Our target is the Fe2OG dioxygenase domain-containing protein from Nostoc sphaeroides.

Target sequence: MELGFVKKRIEKFVDIKFNSVLANLYRDGSDSNGWHSDNEKELGENPIIASLSLGASRKFKLRNNRNGENIDLILENGSLLIMAGSTQTYWKHTVPKTRQNVSPRINLTYRVVNNLNP

Starting nanobody, numbered sequentially along the chain: QVQLQESGGGLVQAGGSLRLSCTVSGRTDDILASGWFRQAAGKGREFVAAMYKPGGRIYHTDSVKGRFTISKDSAKNTMYLQMNSLKPEDTAVYYCAHSIFQTVRPERIPWQNWGQGTQVTVSS

Backbone model:
């Protein structure tokens, strides 16, 4: 699967052009990504985030900053998850560690990074 | 918290029409998908229709295409399902739902918030 082709298909679906992709490799269950939001200044207000999962399934958790609501997902091979609107303002997310024997996972996070001051 | 409440269910003859309403309370600025599901007696919950925001894409399951229309009144925070040409197999409890996600296939969205359901019964 060519990454350029996948990017264009996602862009057509969301009607936006991404200028950034972040690749994260999770080699096994000990690799994780702590609680955070994709809310850096250069992403602007209400960023559209497309997350493509490849390889092993991993848990993906979200927590609402306002009311403490939790969402637990399993992101499987080939899944595309789109977040937009104020989600990065009101939700944090994580890929927790697991003791289970899991194969490697790559996540591709497509975003729009705005030109900001130095 | 987002709260959803359906209304407009009832008994209707085959070939008739009904309009379901789903009123939303709470903050909705992070909601990206809104949808309708139904559950017939003794069966699992099945996808009926969805509307994405932003983008405006609308999806219907095959069995309701051309008969059901999903729409929204943003001023009233209300989503609608207009059901025309109703058939006895449309008999079910209908649920509205919201999600903070989108994906290419709406039936695979993780739906987080659900209404209590409204009964639709279509008689011969």
């Amino acid at each position: 699967m060519e990454l350029g082709f996948v990017k264009k298909r996602i862009e057509k679906f969301v009607d936006i052009k991404f200028n950034s992709v972040l690749a994260n490799l999770y080699r096994d269950g000990s690799d994780s990504n702590g609680w955070h939001s994709d809310n850096e200044k250069e992403l602007g207000e209400n960023p559209i985030i497309a997350s493509l999962s490849l390889g092993a399934s991993r848990k993906f958790k979200l927590r609402n900053n306002r009311n403490g609501e939790n969402i637990d997902l399993i992101l499987e091979n080939g899944s595309l998850l789109i977040m937009a609107g104020s989600t990065q303002t009101y939700w944090k997310h994580t890929v927790p560690k697991t003791r289970q024997n899991v194969s490697p996972r790559i996540n591709l996070t497509y975003r729009v990074v705005n030109n900001l001051n130095p | 918290q987002v709260q959803l409440q359906e209304s407009g269910g009832g008994l209707v003859q085959a070939g008739g029409s009904l309009r379901l309403s789903c009123t939303v309370s709470g903050r909705t600025d992070d909601i990206l998908a809104s949808g309708w599901f139904r559950q017939a007696a003794g069966k699992g919950r099945e996808f009926v229709a969805a509307m994405y925001k932003p983008g405006g894409r609308i999806y219907h399951t095959d069995s309701v295409k051309g008969r059901f229309t999903i729409s929204k009144d943003s001023a009233k925070n209300t989503m609608y399902l207009q059901m025309n040409s109703l058939k006895p197999e449309d008999t079910a409890v209908y649920y509205c739902a919201h999600s903070i996600f989108q994906t290419v296939r709406p039936e695979r969205i993780p739906w987080q918030n659900w209404g209590q359901g409204t009964q639709v019964t279509v008689s011969s």

None of these binders has been made or assayed, so the structures and binding effects are all predictions.

## Variant 1: Asp30

We begin in the binder's CDR1 with p.Asp30Gly, and the modelled interaction gets far weaker. The aspartate hydrogen-bonds to the target's Trp91, whereas with glycine no reliable binding arrangement emerges at all. Glycine removes the carboxylate and frees the backbone, and either could contribute. The starting sequence remains our working design.

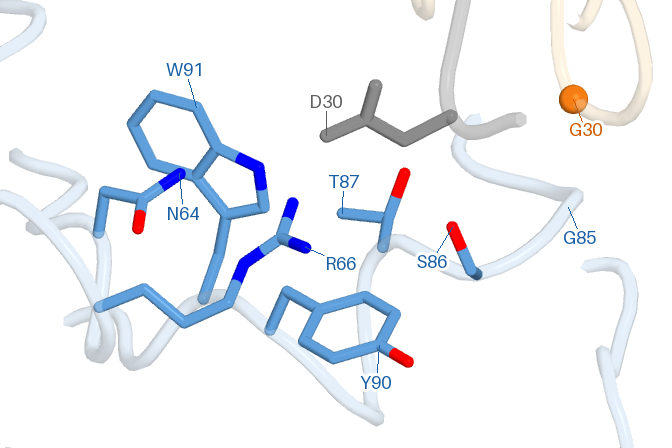
Here is p.Asp30Gly, with the old side chain in gray, the new residue in orange and the target, including Ser86 and Trp91, in blue. The close-ups each come from a single predicted structure, whose polar contacts are dashed; only those that persist from model to model count as bonds in the text.

## Variant 2: Ile100

In CDR3, p.Ile100Ala leaves predicted binding about level. Isoleucine rests against the target's Ile71 and Trp91, while alanine only grazes Ile82, Met83, Ala84 and Thr87. The binder shifts, and its Asp30 trades the hydrogen bond to Trp91 for bonding with Ser86. That rearrangement may offset the lost packing. We keep isoleucine.

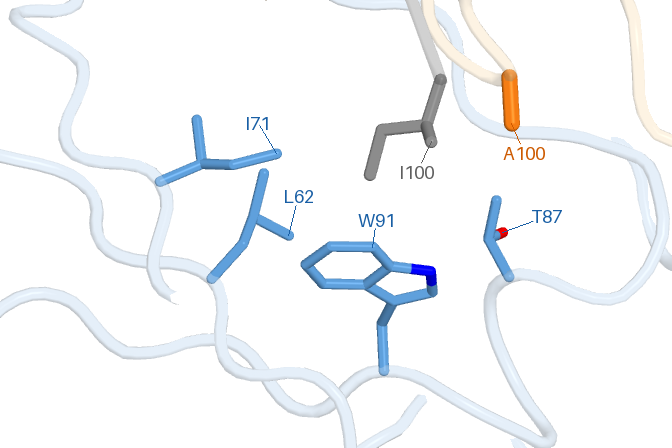
Position 100 carries p.Ile100Ala, shown beside target Leu62, Ile71, Thr87 and Trp91.

## Variant 3: Ile31

Back in CDR1, p.Ile31Thr is expected to help. Neither residue makes lasting contact with the target, so the contacts don't explain the gain. A smaller, more polar side chain might suit the loop itself, but that is conjecture. Thr31 joins the working design.

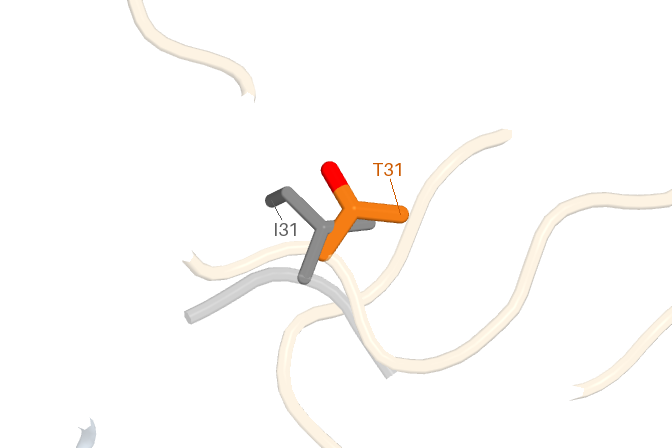
This view of p.Ile31Thr has no target residue near enough to draw.

## Variant 4: Pro110

With p.Pro110Tyr in CDR3, the modelled interaction gets weaker. Proline lies against Leu73 and Leu81 on the target's strands; tyrosine keeps Leu73 but exchanges Leu81 for Ile71. The binder's Arg27 and Asp29 gain hydrogen bonds to target Tyr90 and Ser86, evidently without making up the difference. Proline's compact ring may fit better or help shape the loop, and it stays.

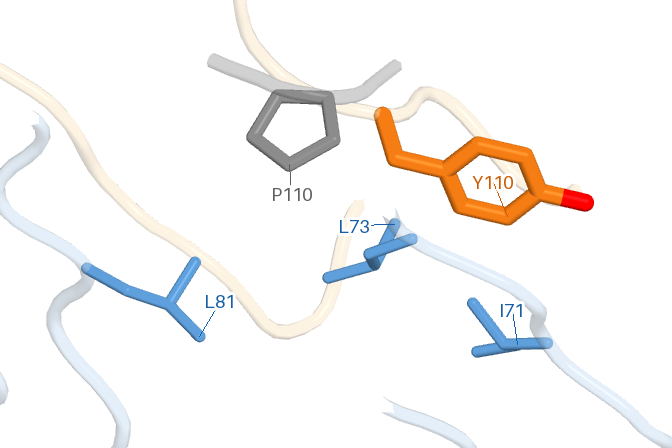
Target Ile71, Leu73 and Leu81 appear alongside p.Pro110Tyr.

## Variant 5: Tyr52

Moving to CDR2, p.Tyr52Val makes little predicted difference. Tyrosine packs against Phe13 in a target helix, and the shorter valine loses that contact. Meanwhile, the binder's Arg57 goes from hydrogen-bonding with Phe13's backbone to packing against that residue, and its Pro54 meets target Val14 and Ile48. These neighbors may compensate for the missing ring. Tyr52 is retained.

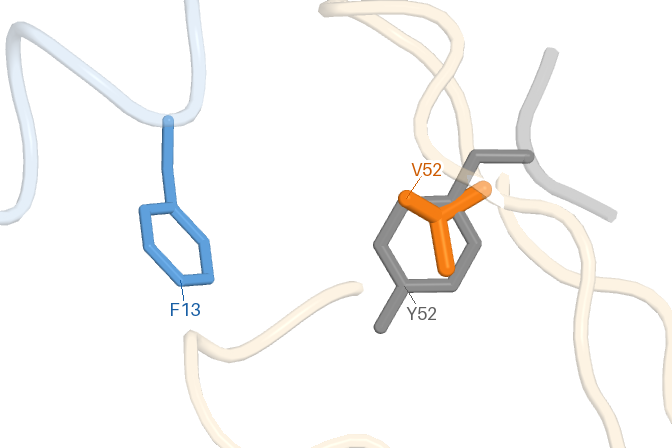
The mutation p.Tyr52Val is drawn with target Phe13.

## Variant 6: Thr103

The CDR3 mutation p.Thr103Lys is expected to hurt. Threonine only brushes the target's Phe13, Leu80 and Ile82, while lysine packs against Leu81. Elsewhere, binder Pro110 loses Leu81, and Asp30 and Arg57 lose their hydrogen bonds to Trp91 and the Phe13 backbone. The cost may lie in those surrounding changes, though the contacts cannot settle it. We stay with threonine.

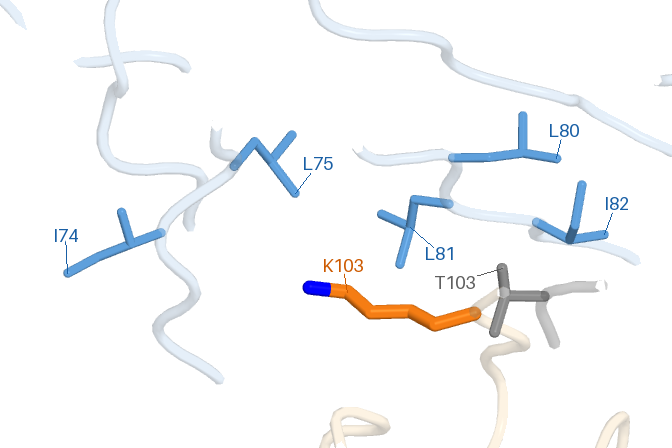
Here p.Thr103Lys appears near target Leu80, Leu81 and Ile82.

## Variant 7: Phe101

Also in CDR3, p.Phe101Trp makes the modelled interaction much weaker. Phenylalanine nestles among the target's Leu62, Ile71, Leu73, Leu81 and Met83, a hydrophobic patch on its strands. Tryptophan gives up Leu73 and Leu81, reaches Trp91 and hydrogen-bonds to Thr87. The binder moves, breaking its Asp30 bond to Trp91, its Leu32 contact with Met83 and its Ile100 contact with Ile71. The larger ring probably cannot fit without displacing its neighbors, and we keep Phe101.

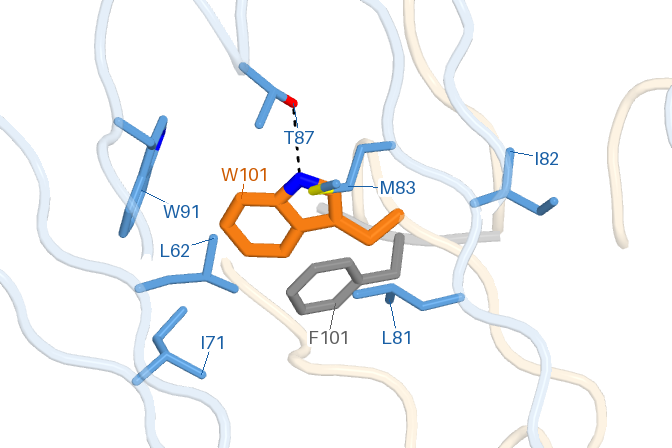
Target Leu62, Ile71, Leu81, Met83, Thr87 and Trp91 surround p.Phe101Trp.

## Variant 8: Leu32

Predicted binding weakens with p.Leu32Arg in CDR1. Leucine covers the target's Met83 and Ala84, but arginine holds on to Ala84 alone. As the binder repositions, its Asp30 switches from Trp91 to Ser86, Ile100 leaves Ile71, and Phe101 leaves Leu73. A long, charged side chain seems a poor match for this nonpolar spot. Leucine remains.

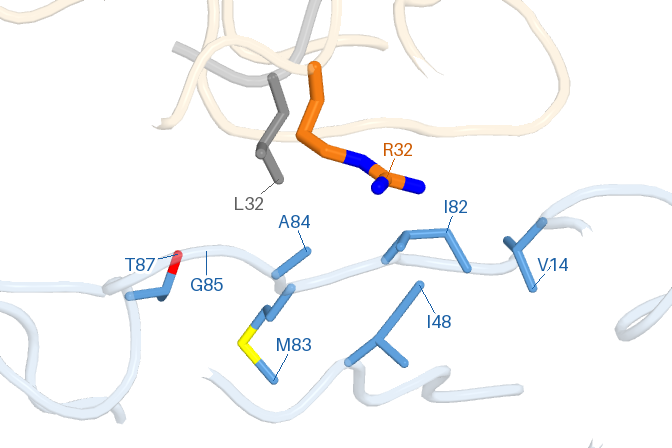
The view of p.Leu32Arg includes target Ile82, Met83 and Ala84.

## Variant 9: Asp30

We return to p.Asp30Gly, now with Thr31 beside it, and again it is expected to hurt badly. The hydrogen bond to target Trp91 disappears, and glycine finds no stable partner. In the shifted complex, binder Ile100 and Phe101 lose Ile71 and Leu73, and a new salt bridge from binder Arg108 to target Glu76 brings no rescue. Variant 2 tolerated losing the Trp91 bond while the aspartate engaged Ser86, so having a polar anchor here may matter more than its exact partner. Asp30 stays.

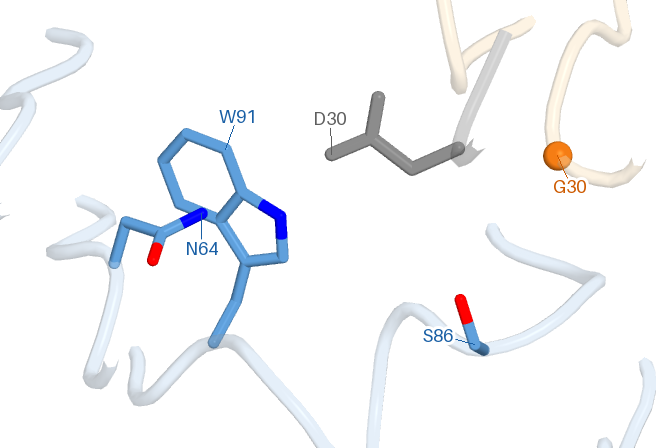
This time p.Asp30Gly is shown with target Asn64, Ser86 and Trp91.

## Variant 10: Tyr52 and Arg57

Two CDR2 mutations arrive together, p.Tyr52Phe and p.Arg57Lys, and the modelled interaction weakens. Position 52 loses its packing against target Phe13. Lysine does pack there, but lacks the arginine's hydrogen bond to the Phe13 backbone. Variant 5 shed those same interactions with little effect, so their loss is an incomplete explanation, and we cannot blame either mutation individually. Neither is kept.

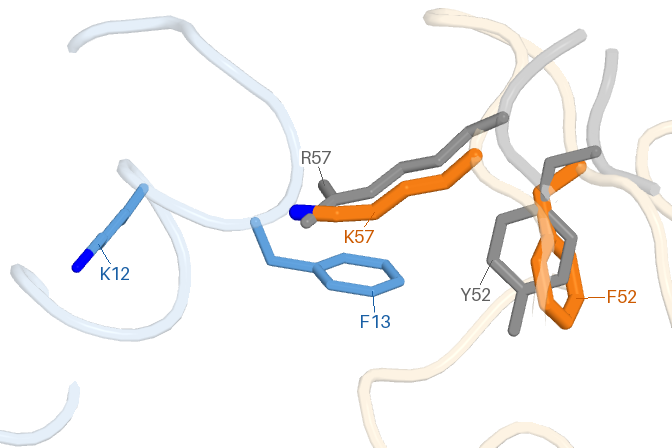
The pair p.Tyr52Phe and p.Arg57Lys is drawn with target Lys12 and Phe13.

## Variant 11: Thr103

Trimming this CDR3 side chain with p.Thr103Ala neither helps nor hurts appreciably in the prediction. Alanine, like threonine, just skims the target's Phe13, Leu80 and Ile82. That suggests the threonine hydroxyl contributes little here. The working design is unchanged.

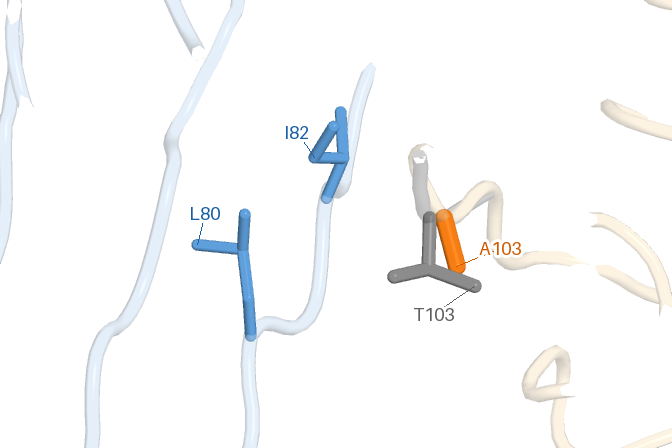
Target Leu80 and Ile82 accompany p.Thr103Ala.

## Variant 12: Pro54 and Val104

Now we combine p.Pro54Val in CDR2 with p.Val104Pro in CDR3, and the modelled interaction gets stronger. Pro54 has no persistent contact, whereas valine packs against the target's Val14 and Ile48. At position 104, proline preserves the contact with Phe13 and adds Leu80. Binder Arg27, Asp29 and Leu32 also pick up contacts with Tyr90, Ser86 and Ile82, respectively. Broader hydrophobic coverage plausibly explains the gain, though we cannot divide the credit. Both mutations enter the working design.

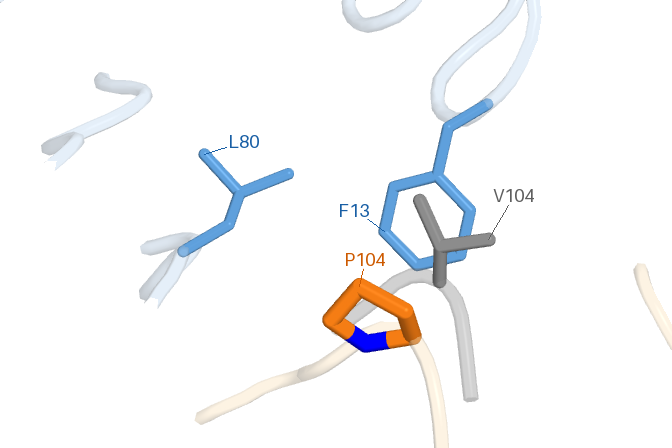
One of the mutations, p.Val104Pro, is shown with target Phe13 and Leu80.

## Variant 13: Arg27 and Tyr59

Pairing p.Arg27Ser in CDR1 with p.Tyr59Arg in CDR2 leaves the modelled interaction much as it was. Serine takes a positive charge away from the target's Arg66, but also surrenders the packing against Tyr90. Position 59 only glances off target Phe13, before and after. Reduced repulsion and lost contact may cancel, although the pairing hides each mutation's own effect. We adopt neither.

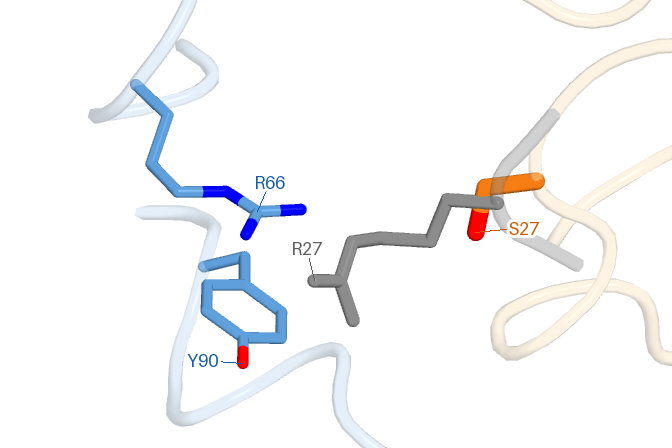
From this pair, p.Arg27Ser appears beside target Arg66 and Tyr90.

## Variant 14: Thr103

Revisiting CDR3 with p.Thr103Arg gives a stronger modelled interaction. Threonine makes only faint contact with the target's Phe13, Leu80 and Leu81; arginine settles against Leu81, presumably through its hydrocarbon stem. Recall that lysine also reached Leu81, yet was expected to hurt, so neither that contact nor positive charge is a sufficient explanation. This time the surrounding contacts survive, which could reflect arginine's shape or the Val54 and Pro104 now present. We carry Arg103 forward.

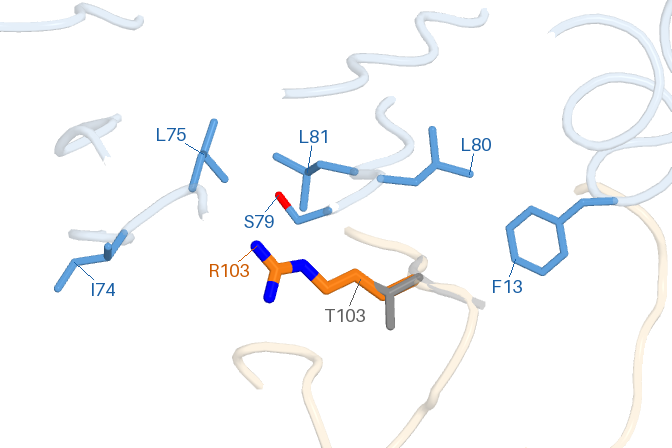
Here is p.Thr103Arg with target Phe13, Ser79, Leu80 and Leu81.

## Variant 15: Asp29

In CDR1, p.Asp29Glu is predicted to be roughly neutral. Aspartate hydrogen-bonds to target Ser86, backbone to backbone as well as through a side chain, while the longer glutamate makes no sustained contact. Binder Asp30 leaves Trp91 and takes over the bonding to Ser86, which may cushion the loss. We keep Asp29.

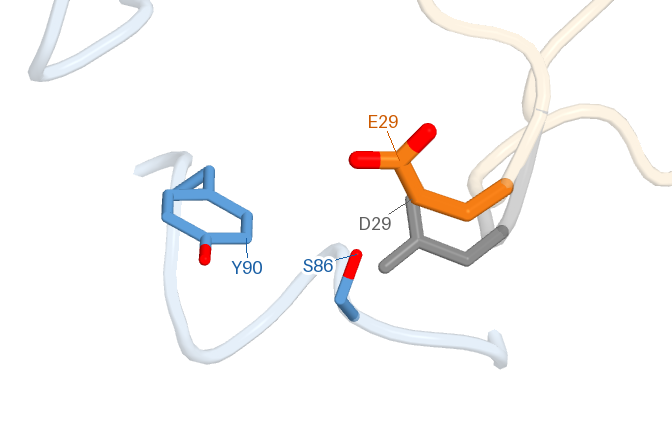
The mutation p.Asp29Glu is drawn near target Ser86 and Tyr90.

## What this target wants

The best design overall is variant 14, which carries p.Ile31Thr, p.Pro54Val, p.Thr103Arg and p.Val104Pro. Its interface is modelled with confidence, and its predicted interaction is far stronger than the starting nanobody's.

Final sequence: QVQLQESGGGLVQAGGSLRLSCTVSGRTDDTLASGWFRQAAGKGREFVAAMYKVGGRIYHTDSVKGRFTISKDSAKNTMYLQMNSLKPEDTAVYYCAHSIFQRPRPERIPWQNWGQGTQVTVSS

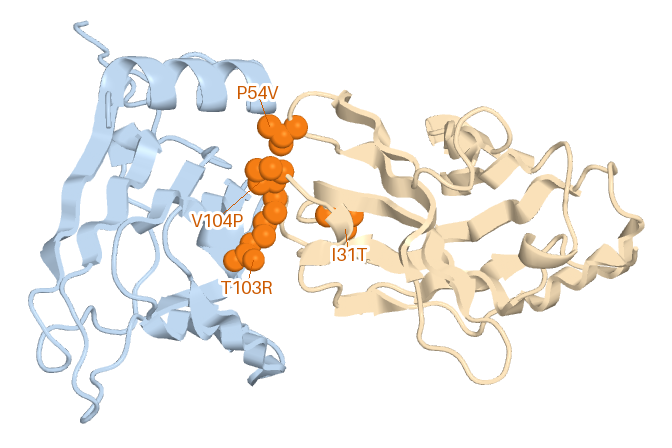
The whole final complex shows the target in pale blue, the binder in pale orange and the mutated side chains as orange spheres.

The predictions favor well-fitted hydrophobic side chains over the target's strands. Binder Phe101 sits at the center, against Leu62, Ile71, Leu73, Leu81 and Met83, supported by nonpolar Leu32 and compact Pro110. Binder Gln102, never mutated here, pairs its backbone with target Ile82. Small hydrophobic residues at 54 and 104, favored as a valine and proline pair, extend the coverage to target Phe13, Val14, Ile48 and Leu80.

On the polar side, the predictions favor aspartate at binder position 30, within hydrogen-bonding reach of target Trp91 or Ser86. They also favor threonine at 31, for reasons the contacts leave open, and arginine at 103, at least alongside Val54 and Pro104. Positions 29, 52 and 100 each tolerate the single substitution tried.

Above all, the predictions argue against glycine at binder position 30 and tryptophan at 101. They also disfavor arginine at 32, tyrosine at 110, lysine at 103 in the setting tried, and Phe52 combined with Lys57. Throughout, a new contact appears most useful when the interactions around it stay intact.